# Redesigning a two-helix minibinder against an SgcJ/EcaC family oxidoreductase

An arginine on a loop stands out beside a largely uncharged stretch of β-strands in our target, an SgcJ/EcaC family oxidoreductase from Bradyrhizobium. All structures and outcomes here are computed, so each verdict describes predicted interface quality without experimental support.

Target sequence: MSVSIAQAGPKEDAARLVERWSKAFADADLDGIVSLYAPEATMIGTFGKVVMTKPEQIRKYFEATILNSRPNTVALQSAETLLIDERTVVLAGFDTISGVMKDGQPYSSVGRVTFVIAKQGSDWKIVHLHRSPLPKT

Starting binder, 64 residues: SVEEIERRIHRVARRIARIRDILENDPNLTEEQRRRYEEELARLYRRLQRLQKELFEEVQRRMQ

A model of the two together, with the target as the first chain:
């Protein structure tokens, strides 16, 4: 084992990836957020009507979502992690997203999110993300 | 109520957006004015984070 003990284990690495995702989202960093996905990743966005299976679909989704609403913030509120094996982690939880659309209209949304995160080579990547709104109360 | 917390979030978000616009686009800011805006912005982001947590907790409570 040549990995520094300061690097922690798979669950910590996955949590750090989600933190990077959250920061890229908040910064409207399109290249940054897309870079966190594996080439074969799939995604279902909060209001998406398809399962996205191509990097360009995922990129276009975030172009429409984060570049047209500034500032944005996302806060993971409650999350559980499941270690599938040393290279695969499922993180499931709830988040709150808020921001201001380009027309000045503010928004907020509480949702359910699941990340499947896998080590591919030396890098941890999102291989699946599903976000849905909470059921109406 | 969820609606009340959302209104508070929306007010904070609009104020953040206004301050960021000022910081990015006002060529006449003094260093002191810039510092004051940056301090307010930091406080607003902390308030937003608390409100986002409050919103989640209230929504969760209402869902049972």
């Amino acid at each position: 084992m040549s990995v520094s003990i300061a690097q922690a284990g798979p669950k910590e690495d996955a949590a750090r990836l989600v933190e990077r995702w959250s920061k890229a989202f908040a910064d409207a960093d399109l290249d940054g957020i897309v870079s966190l996905y594996a080439p074969e990743a799939t995604m279902i966005g909060t209001f998406g009507k398809v399962v996205m299976t191509k990097p360009e679909q995922i990129r276009k989704y975030f172009e429409a979502t984060i570049l047209n609403s500034r500032p944005n913030t996302v806060a993971l509120q409650s999350a559980e992690t499941l270690l599938i094996d040393e290279r695969t982690v499922v993180l499931a939880g709830f988040d709150t997203i808020s921001g201001v659309m380009k027309d000045g209209q503010p928004y907020s949304s509480v949702g359910r999110v699941t990340f499947v995160i896998a080590k591919q080579g030396s890098d941890w990547k999102i291989v699946h993300l599903h976000r849905s709104p909470l059921p109406k109360t | 109520s969820v609606e009340e917390i959302e209104r508070r979030i929306h007010r904070v978000a609009r104020r953040i957006a206004r301050i960021r616009d000022i910081l990015e686009n006002d060529p006449n800011l003094t260093e002191e004015q810039r510092r004051r805006y940056e301090e307010e912005l930091a406080r607003l982001y902390r308030r937003l984070q608390r409100l986002q947590k409050e919103l989640f907790e209230e929504v969760q409570r209402r869902m049972q």

The binder's first helix lies against target P71, V100 and P106 to S108. Its second crosses the strands, where binder Q52 hydrogen-bonds to target T73, S98 and the backbone of T96. Each round mutates the current lead, the best design so far.

## Round 1: A13L+R20W

What do two large hydrophobic side chains do for helix 1?

Result: The variant is a better predicted binder and becomes the current lead. Where alanine only grazed the target, L13 rests on S98, G99 and P106. W20 lies against target R70, replacing an arginine that put two positive charges close together. Either fuller packing or relief of repulsion could explain the gain.

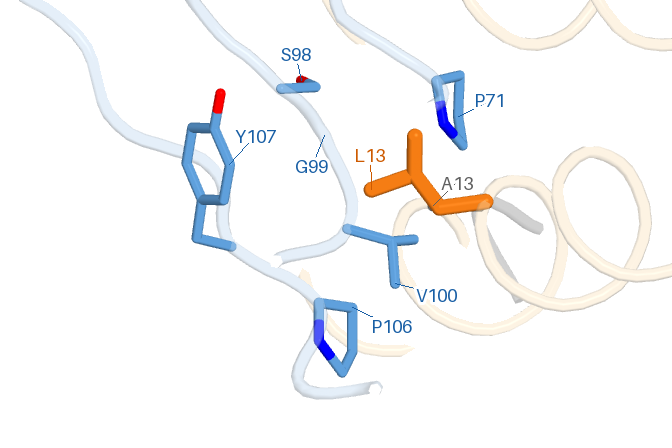
A13L near target S98, G99 and P106, with the old side chain gray, the new one orange and target residues blue. The close-ups each come from a single predicted structure, whose polar contacts are dashed; some don't hold up in repeat predictions, and the text doesn't count them.

## Round 2: L13A+Q52M

What if alanine returns while methionine enters helix 2?

Result: This is a poorer predicted binder. Position 13 loses its snug fit. M52 touches target T73, V74, T96 and I97 but cannot reproduce glutamine's hydrogen bonds to T73 and S98. Both losses may count.

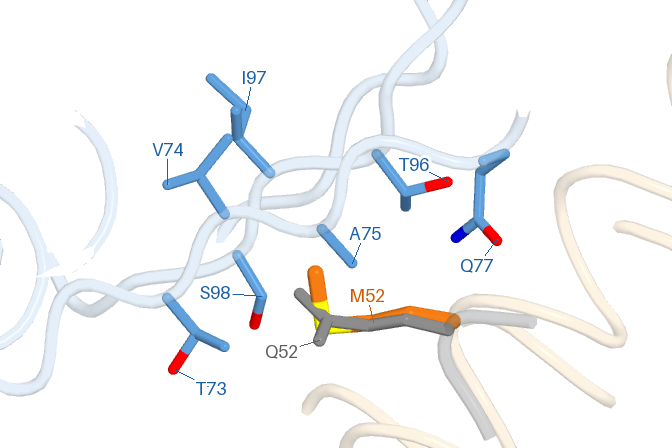
Q52M among target T73, V74, T96 and S98.

## Round 3: E6R+I9L+L13D

How does helix 1 take a charge reversal, an isomer swap and a new acid?

Result: It yields a far poorer predicted binder, with no reliable placement on the target. One plausible cause is the cost of burying aspartate where L13 met target G99 and P106.

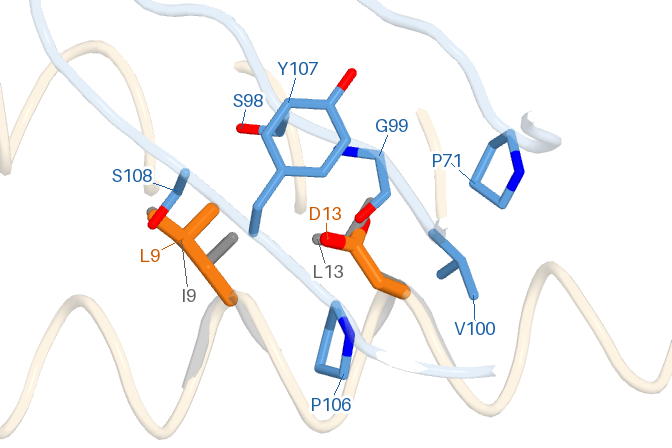
L13D and I9L on the earlier pose, near target S98, P106 and S108.

## Round 4: E24A+Q52N

What follows from shortening a polar residue on each helix?

Result: The design is a poorer predicted binder. Alanine removes E24's salt bridge to target R70. N52 still bonds to target S98 and T96 but no longer to T73 or Q77, perhaps for lack of reach.

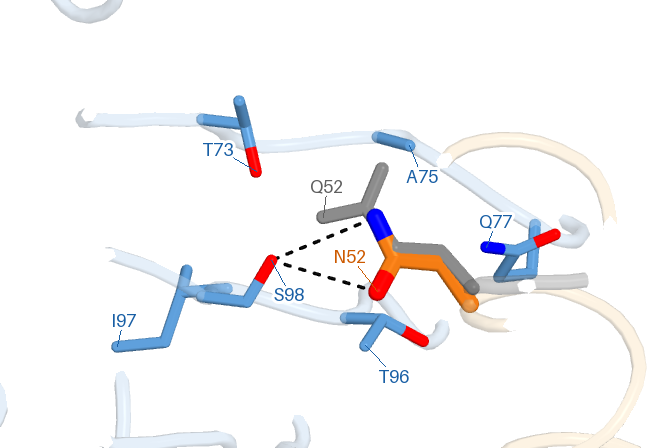
Q52N beside target T73, Q77, T96 and S98.

## Round 5: Q52D+K53N+V59P

How does helix 2 fare with aspartate, asparagine and proline?

Result: A far poorer predicted binder emerges, without a dependable pose. Proline replaces a valine that touched target V110 and may distort the helix, while aspartate may be too short for Q52's bonds.

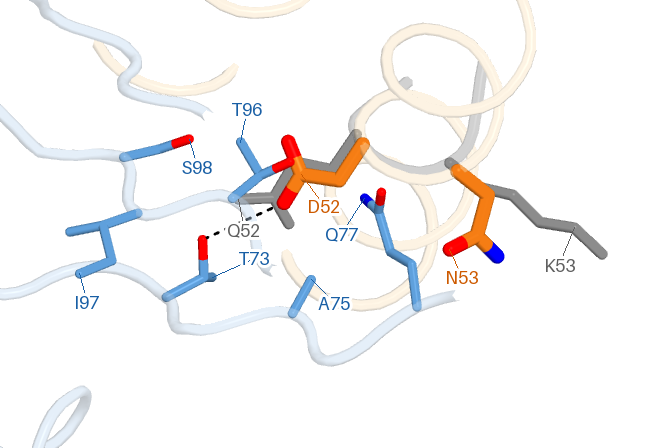
Q52D and K53N near target T73, Q77 and T96.

## Round 6: Y45N+Q52N+L55F

What if helix 2 gains two asparagines and a phenylalanine?

Result: It is a comparable predicted binder, so the current lead stays. N45 loses target T73 and N52 loses the hydrogen bonds. Gains may compensate: F55 extends leucine's contact with target V110 to S108 and S109, and binder E6 now bonds to S108.

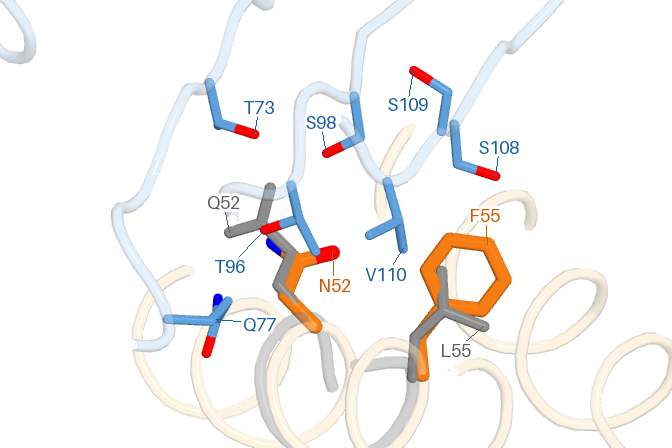
Q52N and L55F with target T96, S108 and V110.

## Round 7: E6V+L13F

How do a valine and an aromatic ring suit helix 1?

Result: The pair makes a far poorer predicted binder that cannot be placed with confidence. E6 hardly touched the target, so suspicion falls on F13, whose ring may not fit leucine's spot against target G99.

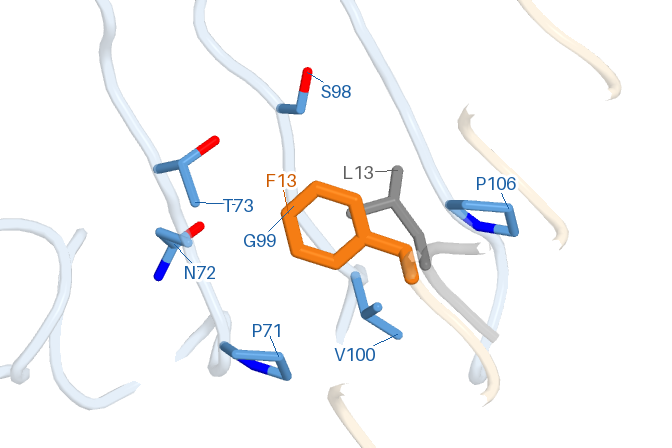
L13F facing target S98, G99, V100 and P106.

## Round 8: Q52E+M63Q

What happens with an acid at 52 and an amide near the C-terminus?

Result: This better predicted binder takes over as the current lead. Glutamate matches glutamine's length and keeps its bonds to target T73, S98, Q77 and T96. Q63 hydrogen-bonds to the backbone of target P135, where methionine only brushed the loop. That bond is the visible gain, though either mutation may contribute.

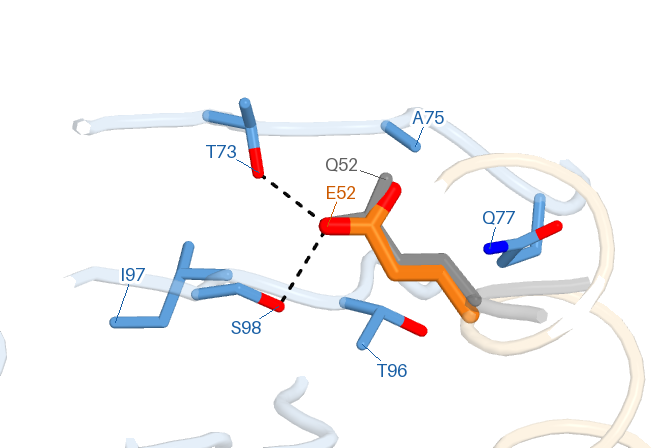
Q52E amid target T73, Q77, T96 and S98.

## Round 9: W20Y+Y45F

Does it matter which aromatic rings occupy these positions?

Result: The swap gives a poorer predicted binder. Y20 keeps target R70 and adds P71, and F45 keeps P71 and T73, so local contacts do not explain it. Binder L48, E52 and V59 lose contacts, suggesting that helix 2 shifts.

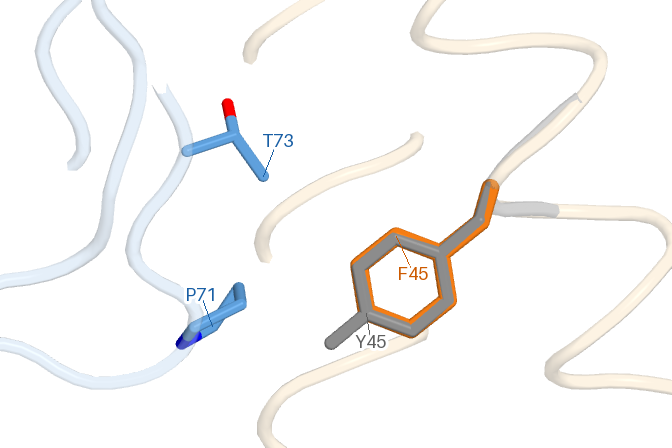
Y45F next to target P71 and T73.

## Round 10: Y45I+F56Q

What if two rings on helix 2 become smaller side chains?

Result: The variant is a far poorer predicted binder, and its position is unresolved. Y45 covered target P71 and T73, and F56 covered Q77 and F94. Since round 6 tolerated losing Y45, the loss of F56 is the likelier cause.

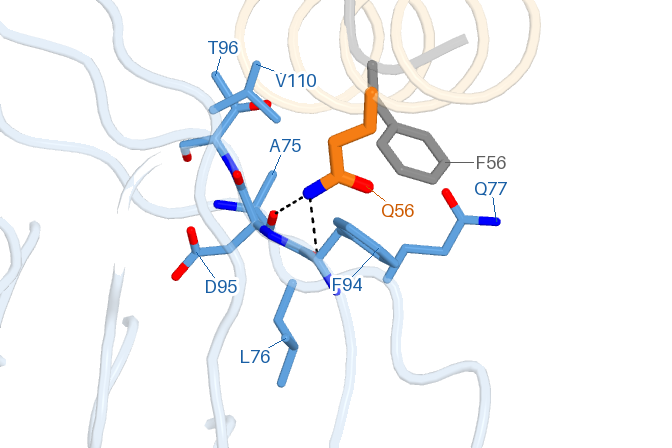
F56Q near target Q77, F94 and V110.

## Round 11: H10Y+F56Y+Q60M

What comes of two tyrosines and a methionine?

Result: Together they make a better predicted binder, now the current lead. Y10 adds target Y107 to histidine's contact with P106. Y56 keeps phenylalanine's partners, reaches target V110 and hydrogen-bonds to S78. M60 settles on target F94, whereas glutamine had no lasting partner. All three broaden the interface and may share the credit.

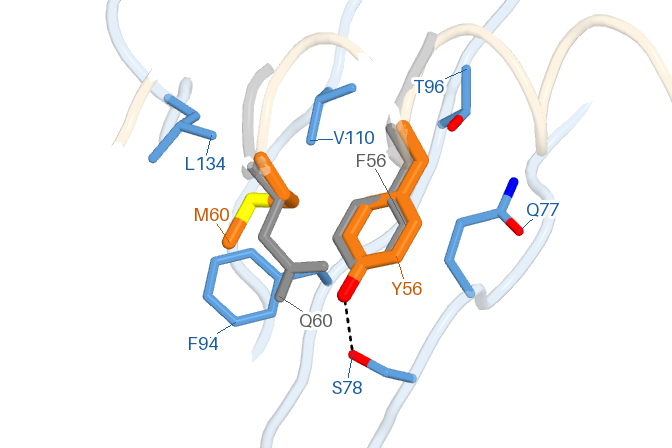
F56Y and Q60M with target S78, F94 and V110.

## Round 12: I9V+E52A

How does trimming one side chain on each helix play out?

Result: It leaves a far poorer predicted binder. V9 pulls back from target S108, A52 cannot bond to T73 or S98, and binder Y56 loses its bond to S78. The missing polar network probably matters most.

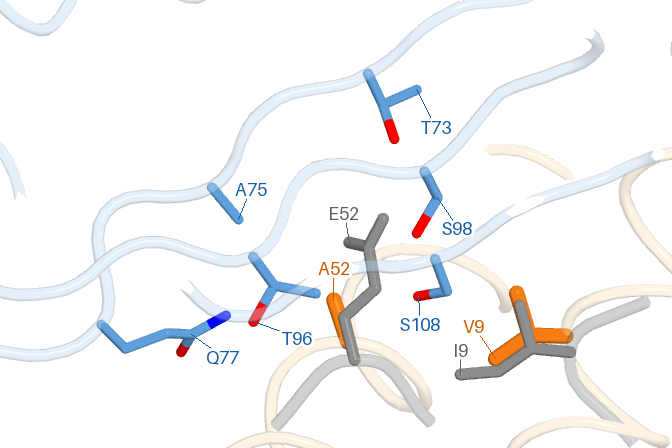
E52A and I9V near target T73, S98 and S108.

## Round 13: E24D+Q49Y

What about a shorter acid and an extra ring?

Result: This is a similar predicted binder and is not carried forward. D24 preserves the salt bridge to target R70. Y49 reaches target T73 and A75 from a previously unengaged position, with no evident net benefit.

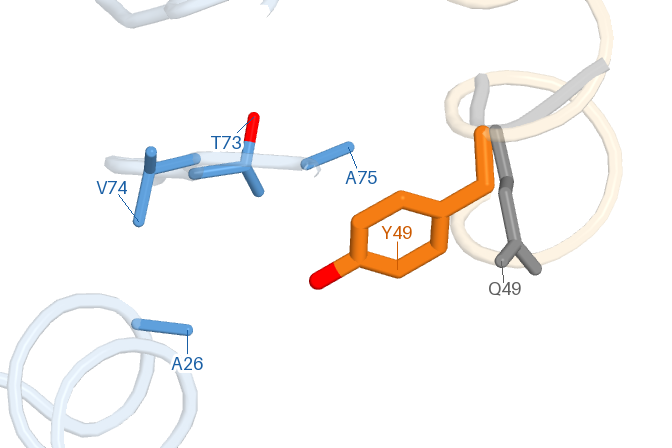
Q49Y beside target T73, V74 and A75.

## Round 14: I9N+L55E

What if two aliphatic residues turn polar?

Result: The design is a far poorer predicted binder, lacking a credible docked arrangement. I9 and L55 both lay against target S108, and L55 also against V110. A charge beside that valine is probably costly.

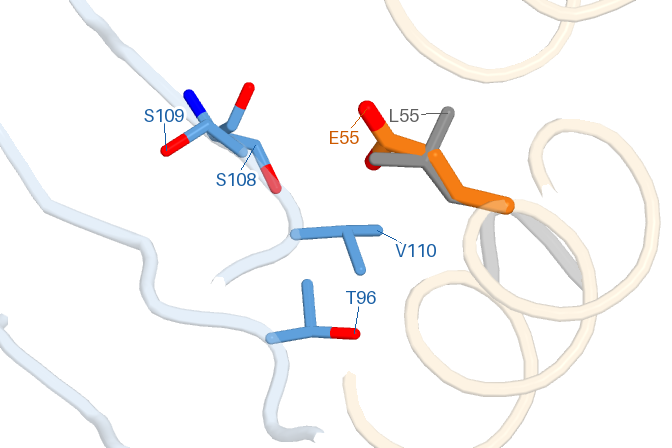
L55E on the earlier pose, near target S108 and V110.

## Round 15: E6D+I9T

How do smaller polar residues fare early in helix 1?

Result: They give about as good a predicted binder, and the current lead is unchanged. T9 only skims target S108, but D6 finds a salt bridge to target K136 that glutamate lacked. The effects may cancel, or both may be small.

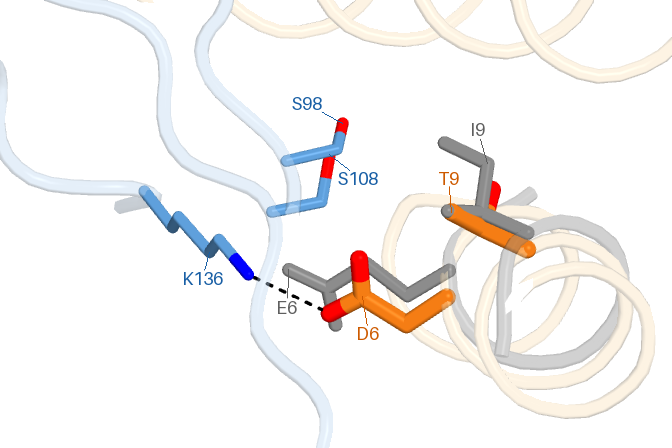
I9T and E6D with target S98, S108 and K136.

## Round 16: I9S+I16E

What happens when serine and glutamate replace two isoleucines?

Result: We get a poorer predicted binder. S9 has little hold on target S108. E16 still meets target P71, though a carboxylate likely suits that nonpolar ring less well, and binder Y45 loses P71.

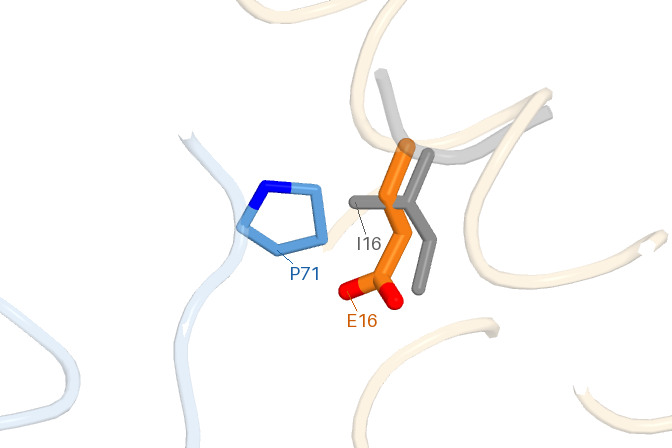
I16E alongside target P71.

## Round 17: I16L+Y56W

What do an isomer swap and a larger ring bring?

Result: This is a far poorer predicted binder. L16 retains target P71, but W56 gives up F94 and the hydrogen bond to S78. Distant binder W20 and Y45 lose target R70 and P71 respectively, so the bulkier ring may tilt the binder.

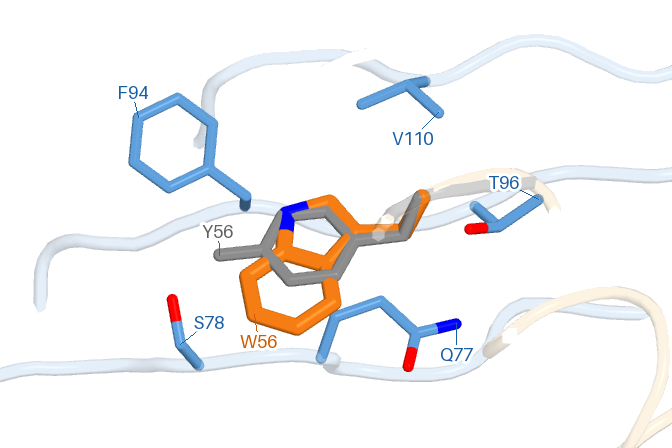
Y56W among target Q77, S78, F94 and V110.

## Round 18: W20R+E52Q

What if two positions revert to their starting residues?

Result: The reversion is a poorer predicted binder. Q52 keeps glutamate's bonds, while R20 again brings positive charge near target R70. Repulsion is a reasonable explanation, although binder Y56 also loses its bond to target S78.

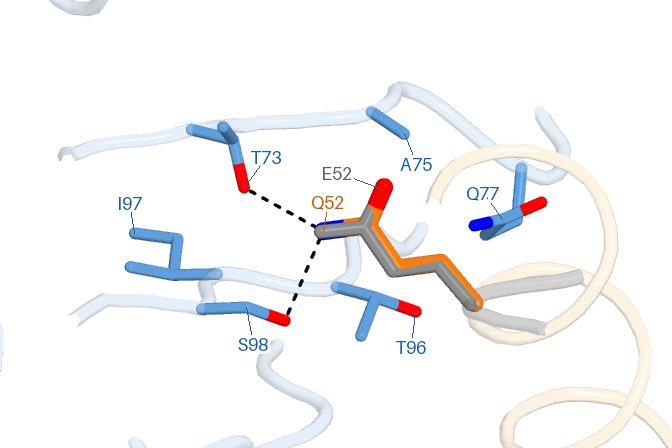
E52Q with target T73, Q77, T96 and S98.

## Round 19: I5T+Y10H+I16M

How does helix 1 respond to threonine, histidine and methionine?

Result: The variant is a roughly equal predicted binder and is not adopted. Position 5 stays clear of the target, M16 takes over the contact with target P71, and H10 keeps P106 while losing Y107. That last contact seems dispensable.

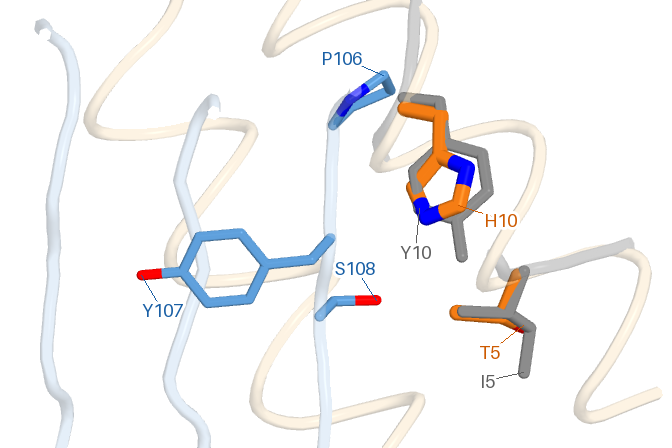
Y10H and I5T with target P106, Y107 and S108.

## The final design

The best design comes from round 11 and carries H10Y+A13L+R20W+Q52E+F56Y+Q60M+M63Q. It is a far better predicted binder than the start, with a confidently modelled interface.

Final sequence: SVEEIERRIYRVLRRIARIWDILENDPNLTEEQRRRYEEELARLYRRLQRLEKELYEEVMRRQQ

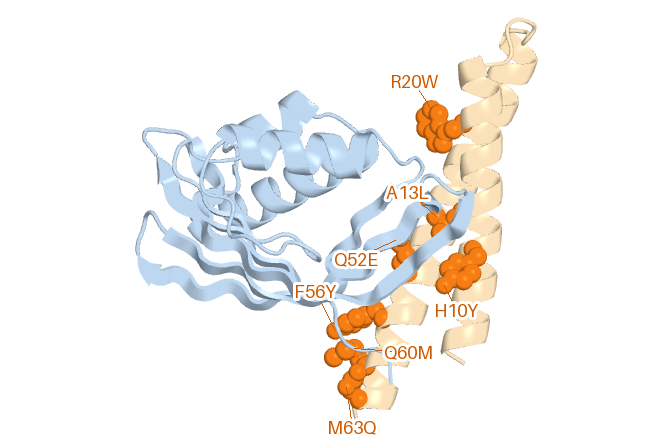
The final complex, with the target pale blue, the binder pale orange and side chains that differ from the start as orange spheres.

## What this target wants

Mutations always came in groups, so preferences at single positions are inferences. On binder helix 1, the predictions favor leucine at 13 against target S98, G99 and P106, and a nonpolar residue at 16 against P71. Target R70 is best met by tryptophan at 20 and an acid at 24.

On helix 2, they favor glutamate or glutamine at 52, long enough to bond to both target T73 and S98. They also favor a hydrophobic residue at 55 on target V110, tyrosine at 56 and methionine at 60 around F94, and glutamine at 63 for the P135 backbone. Binder positions 5, 10 and 49 appear more forgiving.

The predictions argue against acids at 13, 16 or 55, arginine at 20, phenylalanine at 13, alanine at 52, tryptophan or glutamine at 56, and proline within helix 2.